Tuning a minibinder against a DUF4411 protein

The target was a DUF4411 domain-containing protein from the Microgenomates group: MVNKYIIDANILIDFNDYLPMDIYETQWKMIGDNIENGKIILCEAVFNEIKKSVELKEWLSDFKSLVIPCYENNILVEAKVIVNEYPKLIEVNNPGEQSDPYVIALAKLKGFTVLTNEKYSEGGKKIKIPFICKKLSIKCINTHEFYRIENWKF

The starting design was a 91-residue minibinder: GEEEFEEEEEEEEDEEDFEFEADRRRNMFEIRLDALFEQRLEEYEENNEDEEDIEEFLRRLERFAEKLEEAFRNDPEAGVELFEEFREEFR

This is the structural model for those sequences.
Amino acid sequence: MVNKYIIDANILIDFNDYLPMDIYETQWKMIGDNIENGKIILCEAVFNEIKKSVELKEWLSDFKSLVIPCYENNILVEAKVIVNEYPKLIEVNNPGEQSDPYVIALAKLKGFTVLTNEKYSEGGKKIKIPFICKKLSIKCINTHEFYRIENWKF
Amino acid sequence: GEEEFEEEEEEEEDEEDFEFEADRRRNMFEIRLDALFEQRLEEYEENNEDEEDIEEFLRRLERFAEKLEEAFRNDPEAGVELFEEFREEFR
């Protein structure tokens, strides 16, 4: 498989909220299998942003050795460039880890497709990932698009 | 394992995790500061056309931003408190 998809934190958080792992075992297993085979990219910032759910943190811990570094100088610089150009991407009142700049930076630098369920909006209160991806010519798809491309059936 | 035993194991991992977490906190603080700086400057430029006024505002932002970075370096909690003051000062 030549396509690689970098996943945002909100997909995992939302899935944990709405798709209990004991009910949606196949979906969670397929996500994990694709992290293990390198198709779904999990970066350090996404891994570190996820703090509130013990269940999700434990599930993610199985993939800790596969997490892609993103705090290296060239990636950090690119993340800061993105924030300087699109400052409304950042919630300034949130002191916690905000992975979106790193996700976009990695996608730009490594040629990954961004996997996010955020909605495209030109007029939103905040600048979201799909808007920035469009401006930067980065491919950006949601989970239903990803499932159709990869022929996932549950 | 007892919980006190687990805390001892976390103490050693906490030292390395603490160093990485401090770096991540510093990076995120800088990103948030950059975002806030740019948001306020953009808002001011949208509402003001006098270049001298914009330059004066920029100098005020830069002085406060330097103060924030120094405060965070010396005491992260003090830097967080001063960040809130910056947000209010430049609304």

The site combined target helices with a loop running from Ile90 to Gln98, and the binder met it mainly through its first helix. Binder Ile31 nestled among target Lys80, Val83, Ile90 and Tyr102, while binder Arg32 hydrogen-bonded to the loop's backbone at Val92 and Asn94. All structures and outcomes here were computed, and none was measured in an assay.

In round 1, engineered into the starting design, p.Met28Gln/p.Ile31Leu left predicted binding about the same. Binder Met28 had rested against target Glu97 and Gln98, whereas glutamine hydrogen-bonded to Glu97 and let go of Gln98. Binder Leu31 exchanged target Val83 and Ile90 for Leu76 and Ala79. These trades may have balanced out, and the starting design remained the running best.

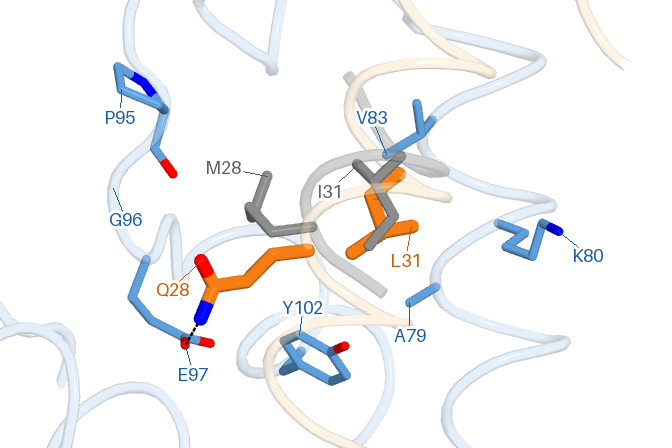
The p.Met28Gln/p.Ile31Leu mutations near target Ala79, Lys80, Glu97 and Tyr102, with old side chains gray, new ones orange and target residues blue. Throughout, dashed lines are the polar contacts of just the one model drawn; a bond that most other predictions lack is treated as absent in the text.

In round 2, with p.Ile31Leu/p.Glu38Gln in place, the target was predicted to be engaged better. Binder Leu31 again left target Ile90 for Leu76 and Ala79, but this time kept Val83. Binder Gln38 retained the glutamate's contact with target Pro87 and added a hydrogen bond to Asn84, which also bonded to binder Asp34. An amide can both donate and accept hydrogen bonds, which may suit that asparagine, though neither mutation was tested alone. Both were carried forward.

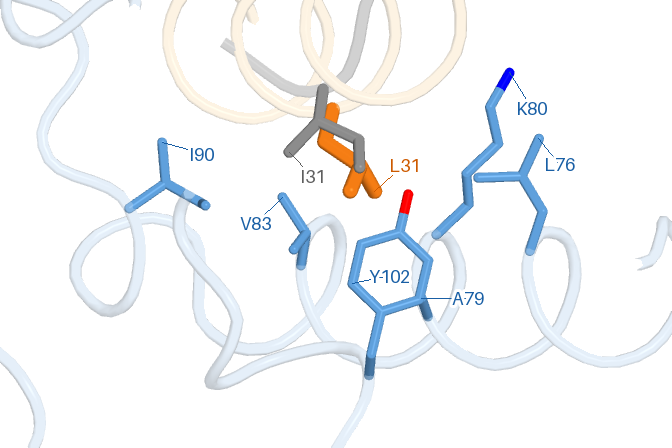
The p.Ile31Leu mutation among target Leu76, Ala79, Lys80, Val83, Ile90 and Tyr102.

The round 3 binder, carrying p.Arg24His/p.Phe83Val/p.Arg87Glu, fell far below the running best in predicted binding. Binder His24 hydrogen-bonded to target Glu97 but lacked the arginine's reach to Asn48. On the binder's third helix, Val83 lost a faint contact with target Val92, and Glu87 no longer met target Asn93. Shortening all three side chains may have cost too much coverage, and the set was dropped.

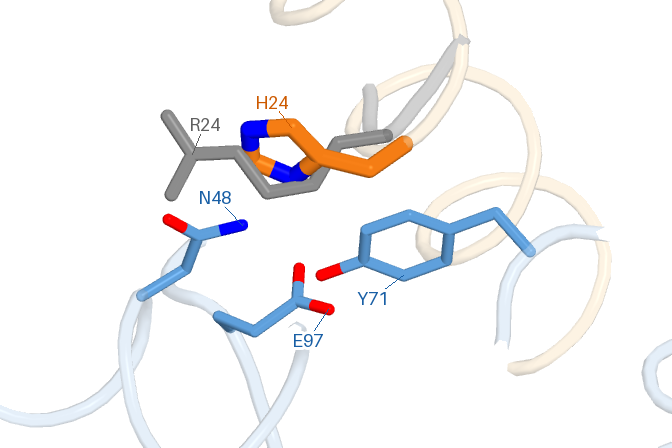
The p.Arg24His mutation beside target Asn48, Tyr71 and Glu97.

Round 4 evaluated p.Phe83Tyr, and this binder was predicted to bind more weakly than the running best. Binder Phe83 had only grazed target Val92, while tyrosine, with its added hydroxyl, lay against target Pro95. Binder Asp34 also lost its packing against target Asn84, suggesting a shift in fit elsewhere along the interface. Phenylalanine stayed.

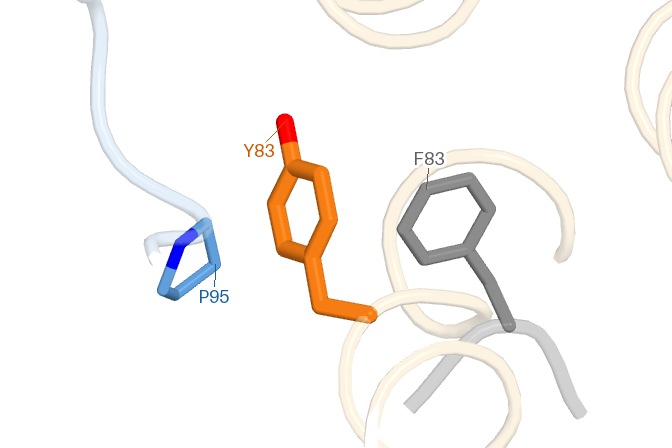
The p.Phe83Tyr mutation near target Pro95, with the old binder laid onto the new pose.

In round 5's p.Asp17Ile/p.Leu36His variant, modelled recognition of the target was poorer. Isoleucine at binder position 17 removed a salt bridge to target Lys64 and offered no lasting contact in return. Binder His36 still touched target Val92, but a polar ring is plausibly a poorer partner for valine than leucine is. Either change could have been responsible, and neither was kept.

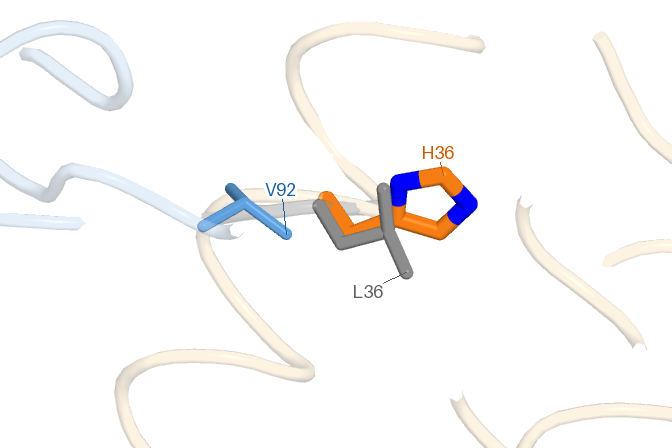
The p.Leu36His mutation next to target Val92.

In round 6, introduced into the running best, p.Arg32Phe sharply loosened predicted binding. Binder Arg32 had hydrogen-bonded to the backbone of target Val92 and Asn94 and leaned on Pro95. The variant could not be placed reliably on the target, so its contacts were unknown. A phenyl ring cannot donate those hydrogen bonds, which probably removed an anchor on the loop. Arginine was retained.

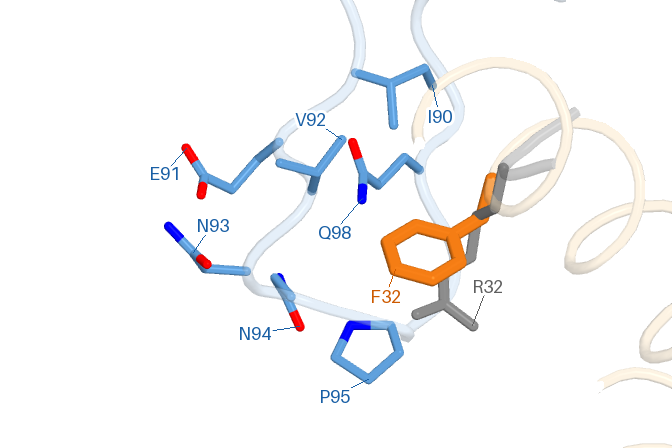
The p.Arg32Phe mutation with target residues Ile90 through Pro95 and Gln98.

In round 7, with p.Asp23Ile in place, computed engagement of the target improved. Binder Asp23 had made no consistent contact, and isoleucine merely brushed target Tyr71. Elsewhere, target Lys80 gained a salt bridge to binder Asp34 and lost its packing against binder Glu30. So light a touch hardly explains the gain, and the effect may have been indirect, perhaps through removing a charge from a very acidic helix. This became the running best.

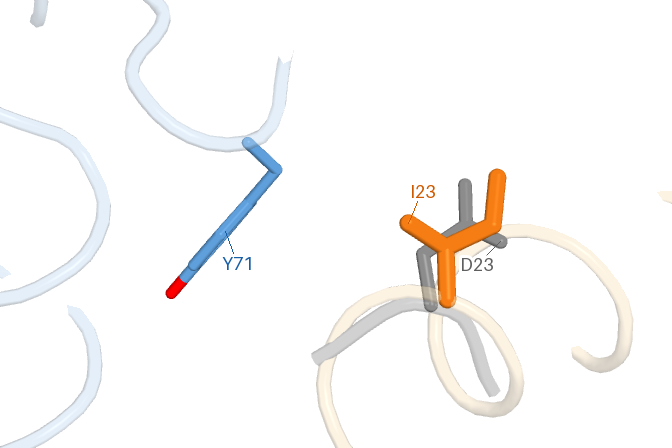
The p.Asp23Ile mutation near target Tyr71.

The round 8 binder, carrying p.Met28Gln/p.Asp34Thr/p.Phe83Trp, underperformed the running best by a wide margin in predicted binding. Binder Thr34 sat against target Val83 and Asn84 but gave up the aspartate's salt bridge to Lys80 and hydrogen bond to Asn84. Binder Gln28 lost target Gln98, and the bulky Trp83 lost target Val92. The missing polar bonds were a plausible cause, though inseparable from the other changes. All three mutations were discarded.

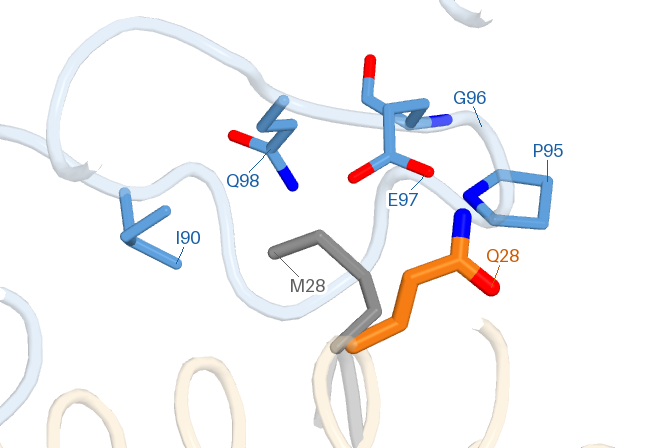
The p.Met28Gln mutation near target Pro95, Gly96, Glu97 and Gln98.

Round 9 evaluated p.Glu13Asp/p.Asn27Ala/p.Phe37Thr, and this binder was expected to bind much more weakly. Binder Asn27 had hydrogen-bonded to the backbone of target Tyr71. Alanine touched target Tyr71 and Leu76, but its methyl group could not supply that bond. Binder positions 13 and 37 had no stable target contact before or after, although aspartate and threonine are relatively poor helix formers and might have unsettled the first helix. The running best stood.

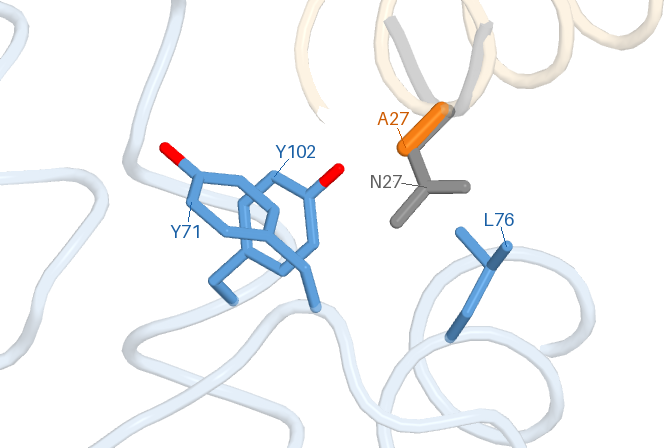
The p.Asn27Ala mutation among target Tyr71, Leu76 and Tyr102.

In round 10's p.Arg24Thr/p.Glu30Ser/p.Ala35Val variant, predicted recognition was far poorer. The mutations removed the charges behind two salt bridges, binder Arg24 to target Glu97 and binder Glu30 to target Lys80. They also added bulk where binder Ala35 had fitted against target Pro87 and Ile90. No dependable binding arrangement emerged, so lost charge pairing and crowding both remained conjectures. The variant was set aside.

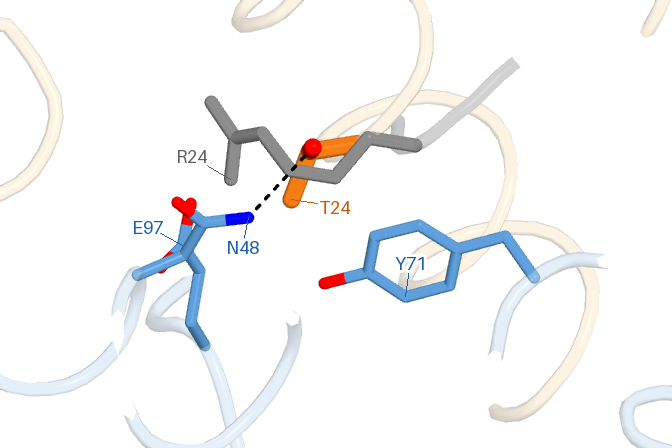
The p.Arg24Thr mutation with target Asn48, Tyr71 and Glu97.

In round 11, engineered into a running best that now held Ile23, p.Phe83Tyr roughly preserved predicted binding. Binder Phe83 had by then settled against target Val92, and tyrosine replaced that packing with a hydrogen bond to the same residue's backbone, apparently an even trade. The mutation had been harmful in round 4, so its effect seemed to depend on the surrounding design. It was not adopted.

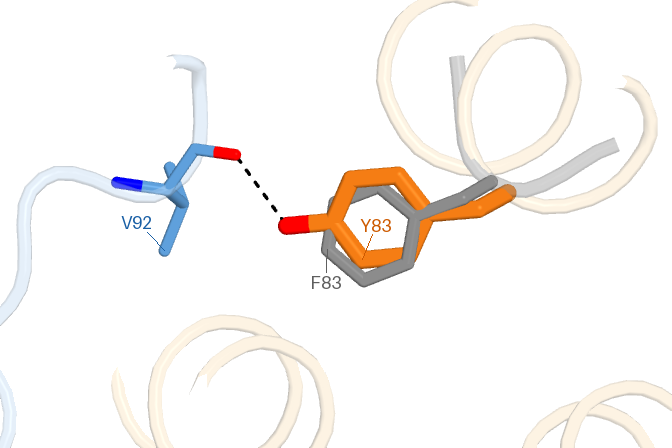
The p.Phe83Tyr mutation beside target Val92.

In round 12, with p.Met28Leu/p.Glu42Ala/p.Glu85Arg in place, the target was predicted to be engaged better than by the running best. Binder Leu28 rested on target Gly96 rather than Glu97 and Gln98. Binder Asn27 gained a hydrogen bond to target Tyr102, and binder Arg24 no longer sat near the like charge of target Lys51. Binder Glu42 had only skimmed target Pro87, and neither Ala42 nor Arg85 made a persistent contact, so they may have acted by reducing the binder's negative charge. All three were carried forward, their separate contributions unresolved.

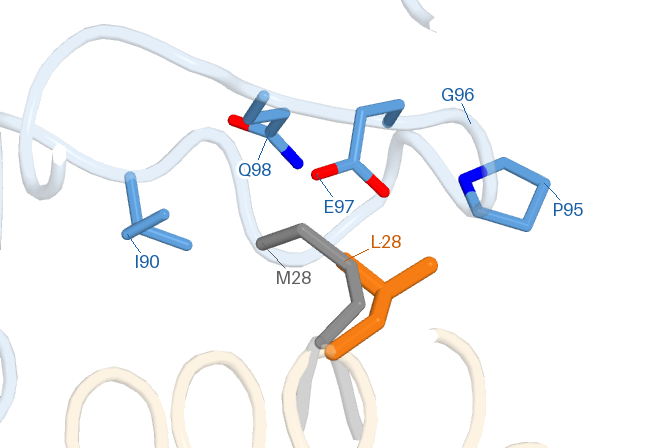
The p.Met28Leu mutation near target Pro95, Gly96, Glu97 and Gln98.

The round 13 binder, carrying p.Gln39Met/p.Arg91Leu, trailed far behind the running best in modelled binding. Binder Met39 stayed against target Pro87 but lost the glutamine's hydrogen bond to its backbone. The binder's last residue, previously unengaged, now met target Val92 as leucine, while binder Leu36 and Phe83 lost that valine. The new hydrophobic contact may have displaced more useful ones. Neither mutation was kept.

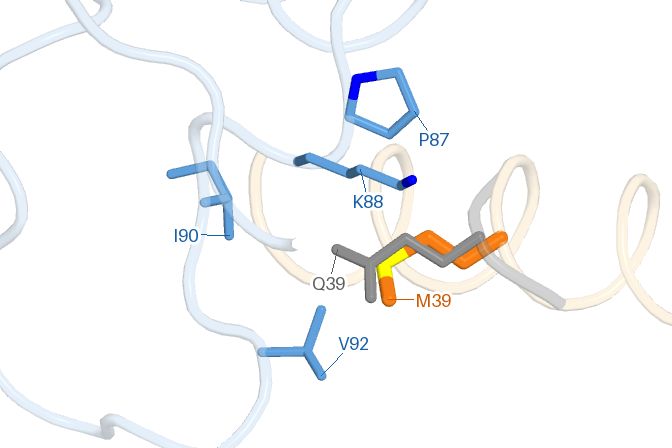
The p.Gln39Met mutation near target Pro87, Lys88, Ile90 and Val92.

Round 14 evaluated p.Asn27Ala/p.Arg32Gln/p.Lys67Arg, and this binder was predicted to bind far more weakly. Binder Ala27 forfeited the hydrogen bonds to target Tyr71 and Tyr102. Binder Gln32 bonded to the backbone of target Glu91, Val92 and Asn94 but lacked the arginine's contact with Pro95. Binder position 67, on the second helix, engaged nothing on the target either way, making the other two changes likelier causes. The running best was unchanged.

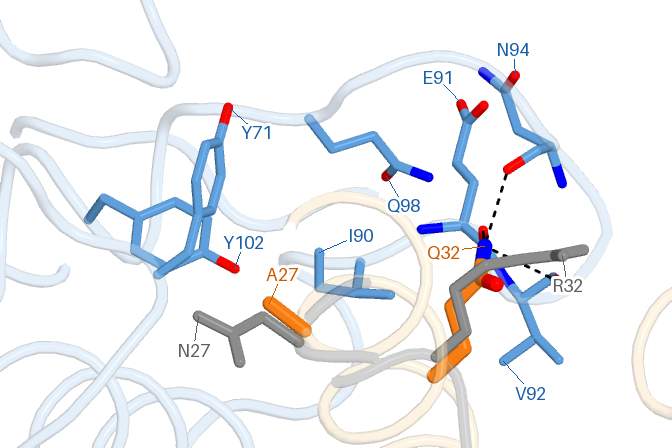
The p.Asn27Ala/p.Arg32Gln mutations with target Tyr71, Glu91, Val92, Asn94 and Tyr102.

In round 15's p.Arg32Gln variant, computed recognition of the target was poorer. Glutamine again bonded to the backbone of target Glu91, Val92 and Asn94 while leaving Pro95. Binder Asn27 also lost its bond to target Tyr102, and binder Leu28 came off target Gly96. Backbone bonding alone thus appeared insufficient, and arginine's length or charge, absent from both glutamine and phenylalanine, probably mattered too. The drop was smaller than in round 14, suggesting an added cost from the other mutations there. Arginine stayed.

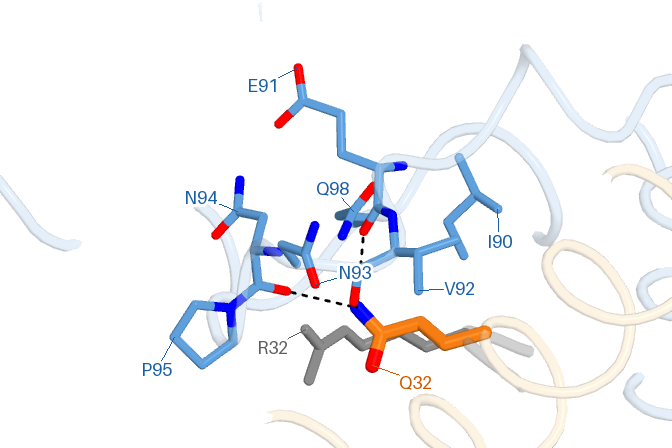
The p.Arg32Gln mutation with target residues Ile90 through Pro95 and Gln98.

In round 16, built into the running best, p.Asn27Ala/p.Arg91Leu loosened predicted binding. Binder Ala27 again touched target Tyr71 and Leu76 without the asparagine's hydrogen bonds, and binder Leu31 slipped from target Leu76 to Pro101. Binder Leu91 found no regular partner this time. Every design with Ala27 had fared worse, which pointed to those bonds, although that mutation was never tested alone. The pair was dropped.

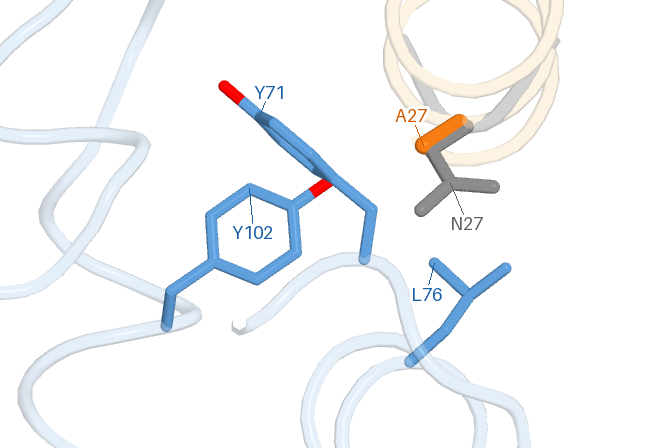
The p.Asn27Ala mutation beside target Tyr71, Leu76 and Tyr102.

The overall best came from round 12 and carried p.Asp23Ile/p.Met28Leu/p.Ile31Leu/p.Glu38Gln/p.Glu42Ala/p.Glu85Arg. It was predicted to bind far better than the starting design, with a confidently modelled interface.

Its sequence was: GEEEFEEEEEEEEDEEDFEFEAIRRRNLFELRLDALFQQRLAEYEENNEDEEDIEEFLRRLERFAEKLEEAFRNDPEAGVELFERFREEFR

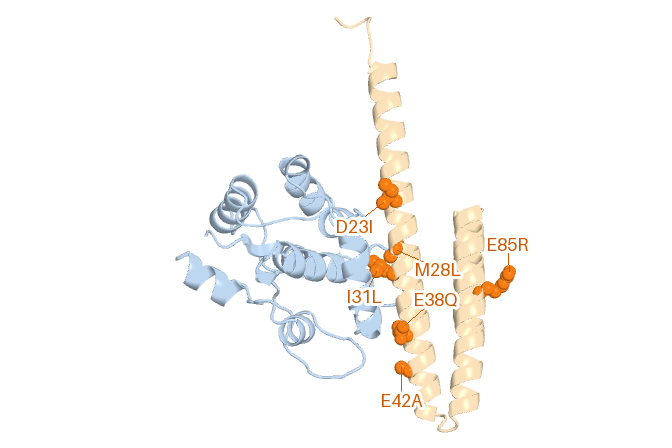
The whole final complex, with the target pale blue, the binder pale orange and side chains that differ from the start as orange spheres.

Against this target, the predictions favored a helix with a hydrophobic center and well-placed polar groups around it. Binder Leu31 occupied the patch formed by target Leu76, Ala79, Lys80, Val83 and Tyr102. The binder's nonpolar Leu28, Ala35 and Leu36 covered target Gly96, Ile90 and Val92, respectively. From the third helix, binder Phe83 and Arg87 added support at target Val92 and Asn93, and at binder position 23 isoleucine was preferred to aspartate.

The clearest polar preference was arginine at binder position 32, holding the target loop's backbone. Combined mutations also supported amides at binder positions 27, 38 and 39, for hydrogen bonds to target Tyr71, Tyr102, Asn84 and Pro87. They likewise supported matched charges, with binder Arg24 facing target Glu97 and binder Glu30 and Asp34 facing target Lys80. The predictions disfavored replacing Arg32, even with another hydrogen-bond donor, and designs that traded the other polar residues for small or nonpolar ones. No design with a substitute for binder Phe83 came out ahead.